Engineer: The target is a type II toxin-antitoxin system RelE/ParE family toxin from Actinomycetes: MTFAISLSGNAQRDFHRAQAYYDAEAPEQTHRFIDEFFATTRLVQDYPHSAPAVRGSARRVSMRIFPYQLWYRIRAEAEVIEVIAVLHHRQDPARIGERLDGSD

The starting nanobody is: EVQLVESGGGLVQPGGSLTLSCAASGFILIFFSMAWYRQAPGKKRELVAYISTDGYTYYMKSVKGRFTISRDNAKNSVYLQMNSLRAEDTAVYYCAASNRKSSEDYWGQGTLVTVSS

A model of the two together, with the target as the first chain:
Amino acid sequence: MTFAISLSGNAQRDFHRAQAYYDAEAPEQTHRFIDEFFATTRLVQDYPHSAPAVRGSARRVSMRIFPYQLWYRIRAEAEVIEVIAVLHHRQDPARIGERLDGSD
Amino acid sequence: EVQLVESGGGLVQPGGSLTLSCAASGFILIFFSMAWYRQAPGKKRELVAYISTDGYTYYMKSVKGRFTISRDNAKNSVYLQMNSLRAEDTAVYYCAASNRKSSEDYWGQGTLVTVSS
Repeated sequence: MTFAISLSGNAQRDFHRAQAYYDAEAPEQTHRFIDEFFATTRLVQDYPHSAPAVRGSARRVSMRIFPYQLWYRIRAEAEVIEVIAVLHHRQDPARIGERLDGSD
Repeated sequence: EVQLVESGGGLVQPGGSLTLSCAASGFILIFFSMAWYRQAPGKKRELVAYISTDGYTYYMKSVKGRFTISRDNAKNSVYLQMNSLRAEDTAVYYCAASNRKSSEDYWGQGTLVTVSS
């Protein structure tokens, strides 16, 4: 395994927001969401280039059983995959460009 | 009967340490991802630390470097070592288990950690 996984500050906030949503609306699903999220990050870690870049350098992968997408970029020189957003599939991805330009 | 039972909570001084334990009965932990969550009064419950079936770990930013999650499959238990404790770590800590293949998800009832002089 050659790439480490990192969550940006914005991605961590997205992730906590999603967790809080399930805690309020379907608490029995909270840990399952967390587990599926980390399973998805592990899939990206194993196959970082399988999804094409779809907005700038950002790539996107859908979670299997939850309506969320992980957005990430490959920082090859640092051997890091940075998750930059965790968005519900209905959320507008327009802010992905802004997240690519700055650090959290 | 399936149970997760947390223990090890208590009162501790700032800068101190505690080890939380979560023992499983009625199922075999080796097939489950595990996590610790915490909830402080008036706040939303938050993930603290996660460990996969194969040992991958993740920590919330505020605890990374201070807390360590580990599992002992032979003892059917998961642990949270908490070092350099701060007042903001005061919360009820919950253990949770998930098996993605079987859709089994379990929660403990929590153990209180109070960090105060």

Analyst: All structures and binding outcomes here are computer predictions rather than measurements.

Engineer: Numbering sequentially along each chain, what does D54K in the binder's CDR2 do?

Analyst: The predicted effect is negative. Binder D54 forms a salt bridge with target R42, and with lysine there the nanobody cannot be placed with confidence. The likely trouble is that one positive side chain now faces another.

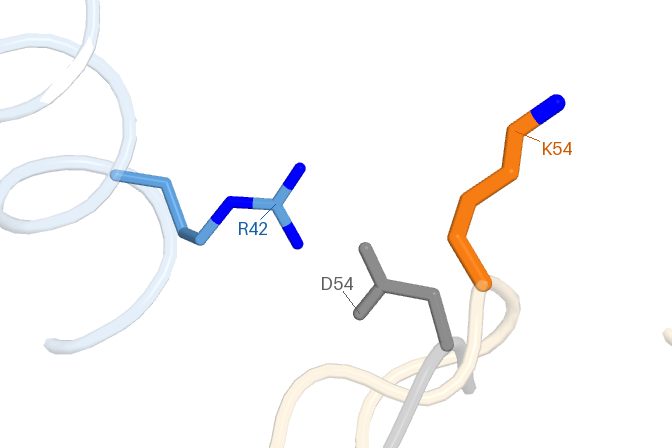
D54K beside target R42, with the old side chain gray, the new one orange and the target residue blue. Each close-up shows one of several predicted models, with close polar atoms joined by dashes; a bond that most other predictions lack is treated as absent in the text.

Engineer: What about A96F, in CDR3?

Analyst: That variant is a poorer predicted binder. The small alanine rests against target H31, while phenylalanine yields no reliable binding arrangement. A bulky, nonpolar ring may be hard to accommodate there.

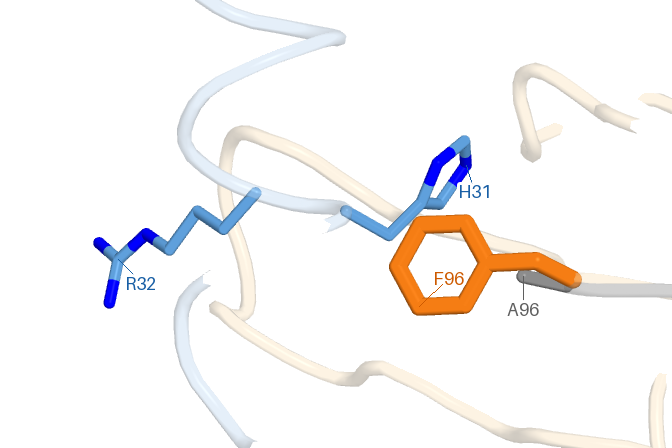
A96F laid onto the earlier design's pose, with target H31 and R32.

Engineer: And serine at the same position, A96S?

Analyst: The predicted effect is strongly negative. The alanine that touches target H31 gains only a hydroxyl, yet no dependable complex emerges. Burying that hydroxyl without a partner could be costly, but the contacts do not explain so large a drop.

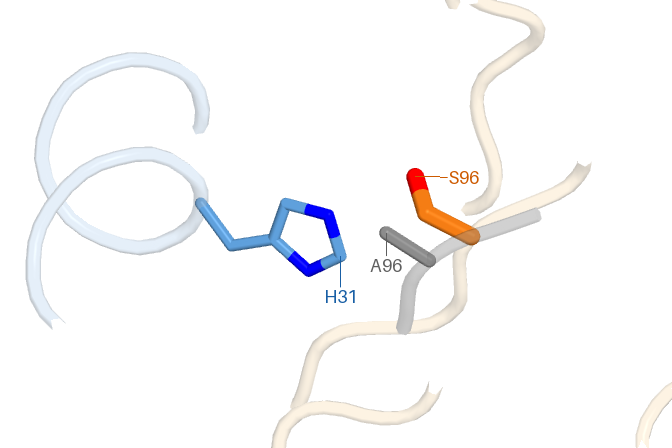
A96S with target H31.

Engineer: Back in CDR2, how does D54L fare?

Analyst: Predicted binding is about unchanged, so the starting design remains the template, the best design so far. Leucine gives up the salt bridge and only grazes target R42. The nanobody also shifts: its Y37 gains hydrogen bonds to the backbone of target P27 and H31, and its R45 loses contacts at target Q19 and D23 but pairs with target E28. Those gains may offset the losses.

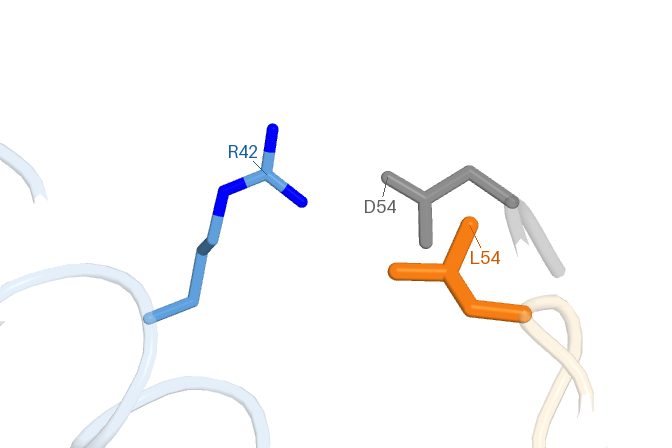
D54L with target R42.

Engineer: What happens with Y56D, in the same loop?

Analyst: It is a better predicted binder and becomes the template. Tyrosine lies against target R42, whereas aspartate forms a salt bridge with it and touches target F38. The pose shifts too, with binder Y37 hydrogen bonding to the backbone of target P27 and H31, and binder K44 to that of target A24, while binder R45 loses contacts at target Q19 and D23. Charge pairing plausibly helps, though the repositioning may contribute.

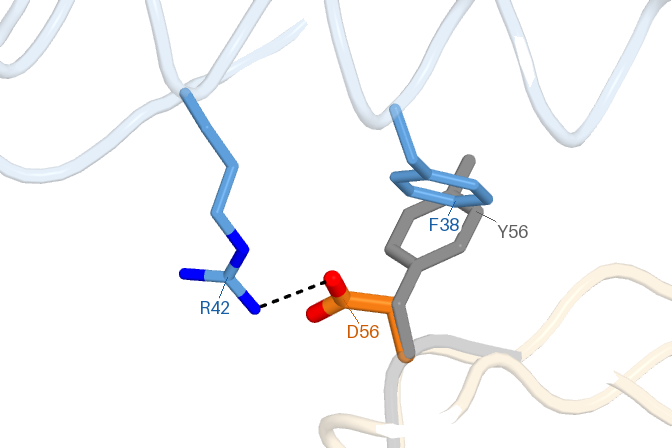
Y56D with target F38 and R42, the old binder laid onto the new pose.

Engineer: How about Y58H, also in CDR2?

Analyst: This is a far poorer predicted binder. In the template, binder Y58 nestles among target F15, H16, Q19 and I34 and hydrogen bonds to H16 and Q19. Histidine gives no trustworthy pose, perhaps because its smaller ring can neither cover that surface nor reach those polar partners.

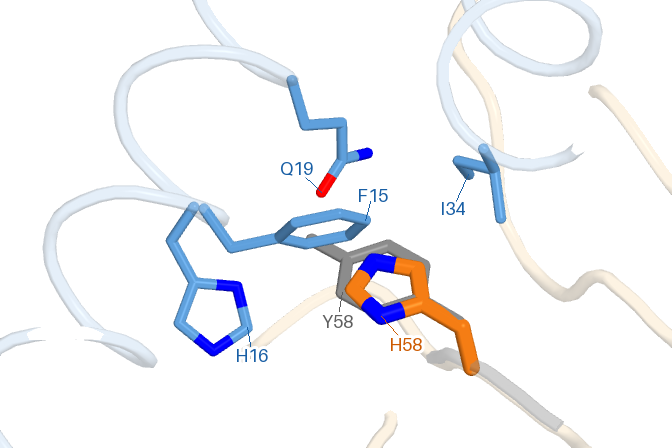
Y58H laid onto the earlier design's pose, with target F15, H16, Q19 and I34.

Engineer: What does A96H do in CDR3?

Analyst: Its predicted effect is positive, and it joins Y56D in the template. In the shifted pose, alanine has no consistent target contact, while histidine lies against target H31 and hydrogen bonds to it. Binder S33 and A35 also gain contacts with that residue, although binder Y37 and D105 lose hydrogen bonds to it. A compact ring with polar nitrogens seems to suit the site. The phenylalanine and serine variants come from the earlier template, so they are not a clean comparison.

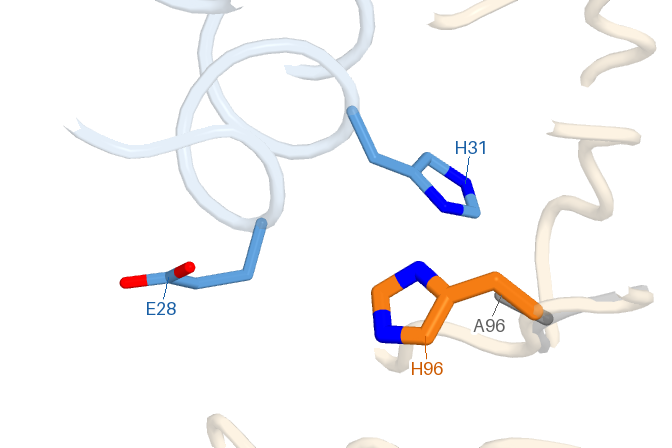
A96H with target E28 and H31.

Engineer: And Y58H on this new template?

Analyst: Again the predicted effect is strongly negative. The tyrosine holds the same contacts with target F15, H16, Q19 and I34, and histidine again leaves the placement uncertain. The gain at binder position 96 apparently cannot make up for losing them.

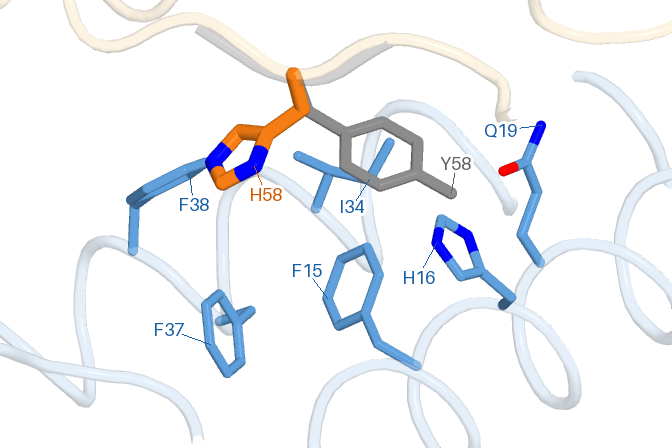
Y58H laid onto the earlier design's pose, with target F15, H16, Q19, I34, F37 and F38.

Engineer: What comes of M34T/Y58N/H96Y, with a substitution in each CDR?

Analyst: A much poorer predicted binder. Binder position 34 hardly reaches target H31 with either side chain. Asparagine at 58 still touches target F15 and hydrogen bonds to Q19, but loses H16 and I34. Tyrosine at 96 stays against target H31 without the hydrogen bond, and binder S33 and A35 lose contacts there too. The changes at 58 and 96 are the likelier causes, but this variant cannot separate them.

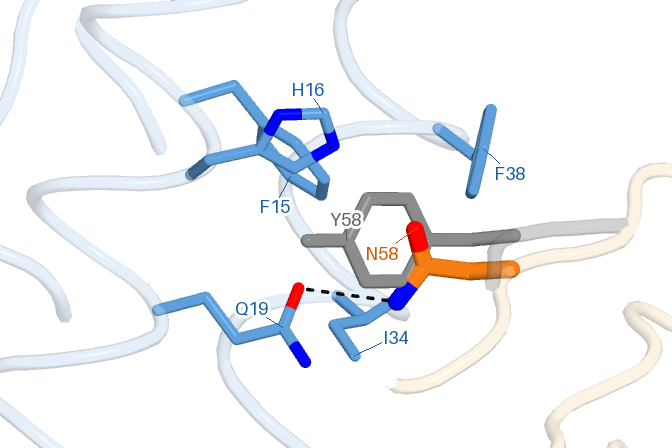
Y58N with target F15, H16, Q19, I34 and F38.

Engineer: How does D54E/Y59F/S103N, across CDR2 and CDR3, compare?

Analyst: The predicted effect is positive, and all three substitutions enter the template. Glutamate at 54 keeps the salt bridge with target R42, position 59 still only brushes target H16, and position 103 retains a backbone hydrogen bond with target R32. With the contacts essentially the same, they do not explain the gain, and no single substitution can take the credit.

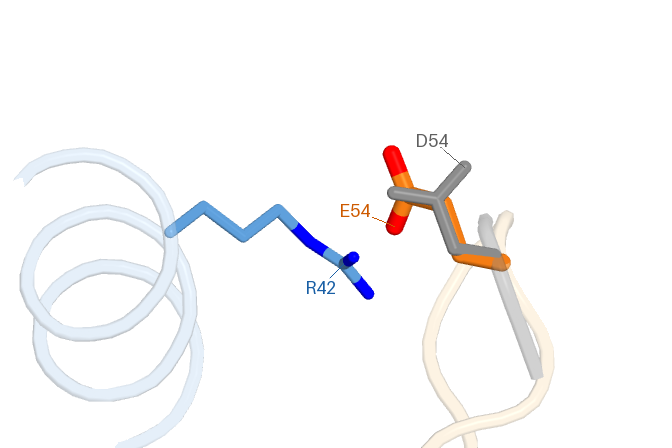
D54E with target R42.

Engineer: And Y58N/S98Y/D105E, in those same loops?

Analyst: Together they make a poorer predicted binder. Asparagine at 58 retains target F15, I34 and the hydrogen bond to Q19, but lets go of H16. Tyrosine at 98 extends serine's contact with target H31 to R32 and D35, and glutamate at 105 preserves the salt bridge with target R32. Binder framework residues 44 to 46 also lose packing against the target. The broader contact at 98 does not rescue the combination, though each substitution's share is unknown.

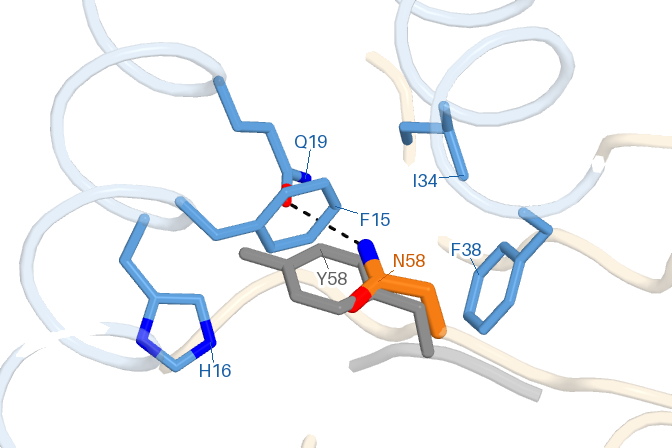
Y58N among target F15, H16, Q19, I34 and F38.

Engineer: What about Y58F, which removes just the hydroxyl?

Analyst: The predicted effect is negative. Phenylalanine sits against target F15, H16, Q19 and I34 as tyrosine does, but the hydrogen bonds to H16 and Q19 disappear. Because the ring's contacts survive, this is the clearest sign that the hydroxyl itself contributes.

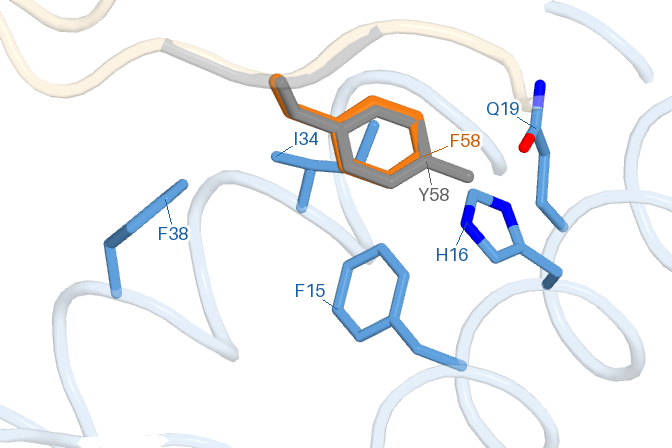
Y58F with target F15, H16, Q19, I34 and F38.

Engineer: Elsewhere in CDR2, what does Y50W give?

Analyst: It gives a far poorer predicted binder. Binder Y50 lies along target helix residues H31, I34, D35 and F38 and hydrogen bonds to D35. No convincing complex is found with tryptophan, whose larger ring system may crowd the helix and has no hydroxyl to offer the aspartate.

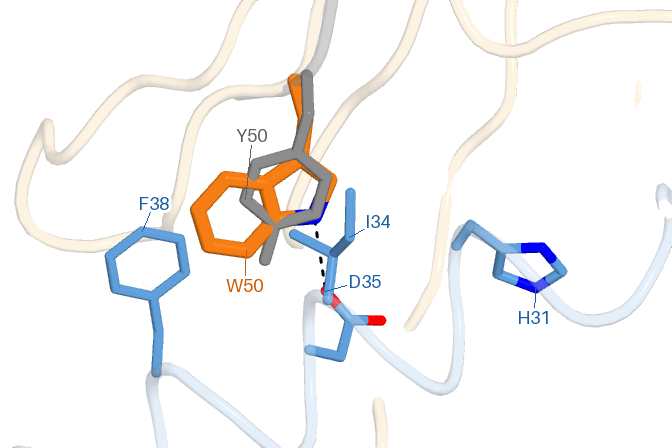
Y50W with target H31, I34, D35 and F38.

Engineer: How does A97Y in CDR3 turn out?

Analyst: The predicted effect is neutral, and the template keeps alanine. Either side chain makes only glancing contact with target H31. Binder R100 trades its packing against target E36 and A39 for D35, and binder D105 picks up target E28. The added bulk is probably tolerated because it lies mostly outside the interface.

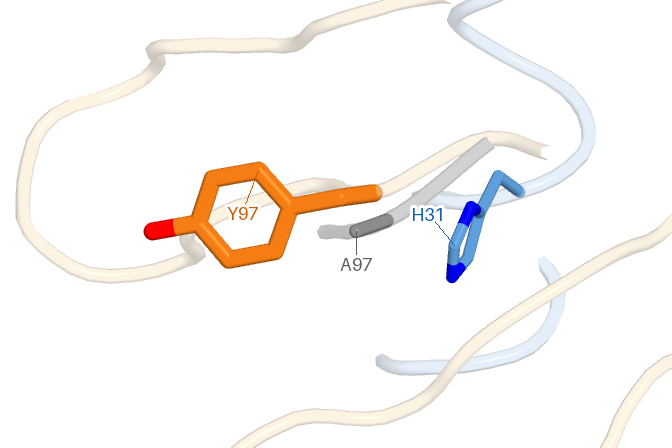
A97Y with target H31.

Engineer: And A35D, in the binder's CDR1?

Analyst: Here the predicted effect is strongly negative. Binder A35 sits against target H31, and aspartate leaves no well-defined binding mode. A carboxylate can pair with histidine, but this spot may be too tight or too shielded from water for a charged group.

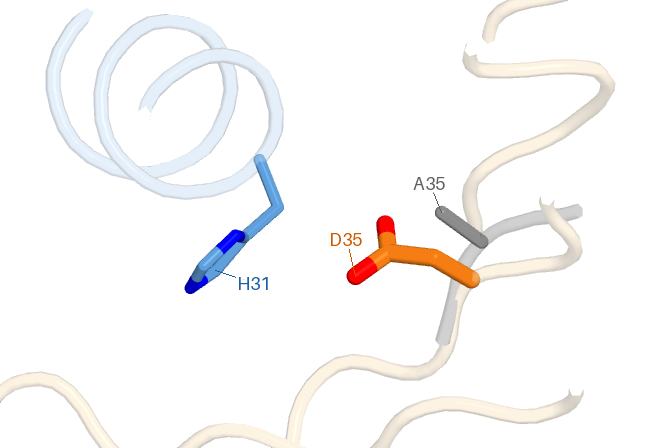
A35D with target H31.

Engineer: What does an aliphatic side chain do in CDR2, with Y58L?

Analyst: Leucine makes a poorer predicted binder. It keeps the nonpolar contacts with target F15 and I34 but loses H16 and Q19. Binder L47 also loses its backbone hydrogen bond to target Q19, although binder R100 gains one to target R64. As with phenylalanine, hydrophobic contact alone seems to satisfy only part of this patch.

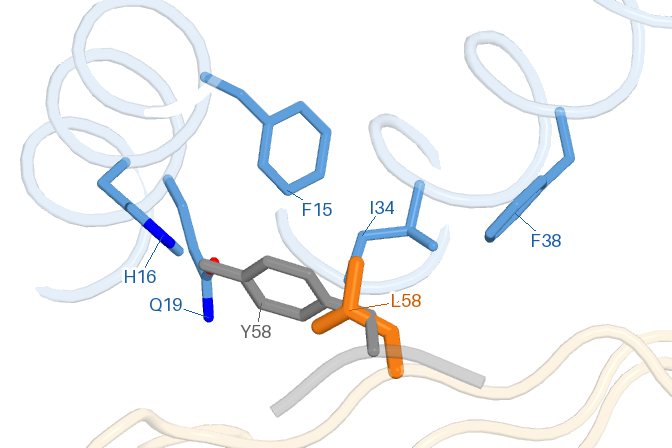
Y58L with target F15, H16, Q19, I34 and F38.

Engineer: What about Y50R, in the same loop?

Analyst: The predicted effect is large and negative, with no credible pose. Arginine could in principle pair with target D35, but the tyrosine also covers target H31, I34 and F38. Taken with the tryptophan result, this suggests that the site depends on tyrosine's particular shape and hydroxyl placement.

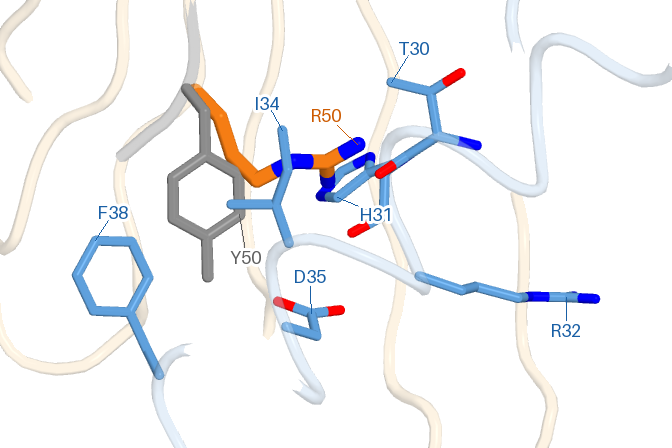
Y50R laid onto the earlier design's pose, with target T30, H31, R32, I34, D35 and F38.

Engineer: And H96Y by itself, in CDR3?

Analyst: That variant is a poorer predicted binder. In this template, histidine touches target E28 and H31 and hydrogen bonds to H31. Tyrosine merely leans on H31. Binder A35 and Y37 lose packing against that residue and binder W107 leaves target E28, while binder K64 gains a hydrogen bond to target Q12. The longer side chain may be unsettling its neighbours.

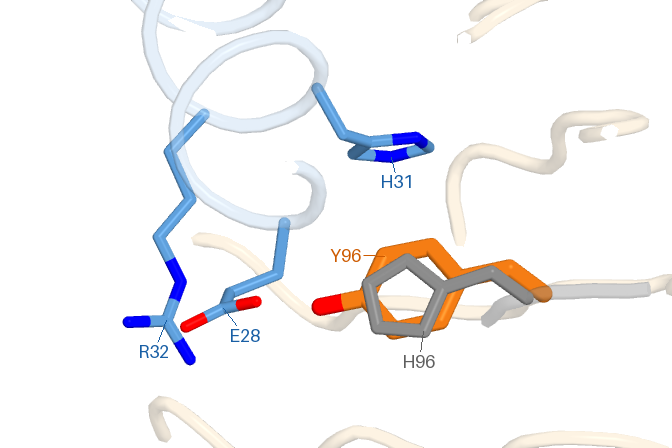
H96Y with target E28, H31 and R32.

Engineer: Which design is best overall?

Analyst: The one carrying D54E/Y56D/Y59F/A96H/S103N. It is a far better predicted binder than the start, with a confidently modelled interface. Its sequence is: EVQLVESGGGLVQPGGSLTLSCAASGFILIFFSMAWYRQAPGKKRELVAYISTEGDTYFMKSVKGRFTISRDNAKNSVYLQMNSLRAEDTAVYYCHASNRKSNEDYWGQGTLVTVSS

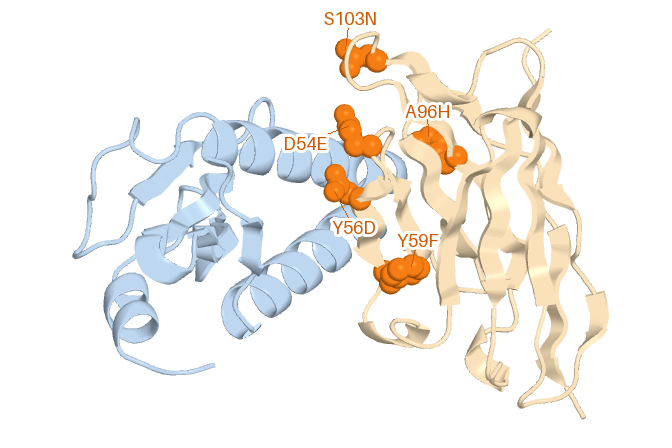
The whole final complex, with the target pale blue, the binder pale orange and the side chains that differ from the start as orange spheres.

Engineer: So what does this target want from a binder?

Analyst: The predictions favor side chains that combine close fit with hydrogen bonding along its helices. They prefer tyrosine at binder position 58, with a ring for target F15 and I34 and a hydroxyl for H16 and Q19, and tyrosine at 50, covering target H31, I34 and F38 while bonding to D35. Around target H31, they favor histidine at binder position 96 and a small alanine at 35. Near target R42, they favor acidic residues at binder positions 54 and 56, although leucine at 54 is tolerated in the starting design. In the modelled complex, binder framework residues 37 and 44 to 47 add support, and binder R100 and D105 pair with target E36 and R32, respectively.

The predictions argue against lysine at binder position 54, aspartate at 35, tryptophan or arginine at 50, and phenylalanine, serine or tyrosine at 96. They also disfavor giving up the tyrosine at 58, even for phenylalanine.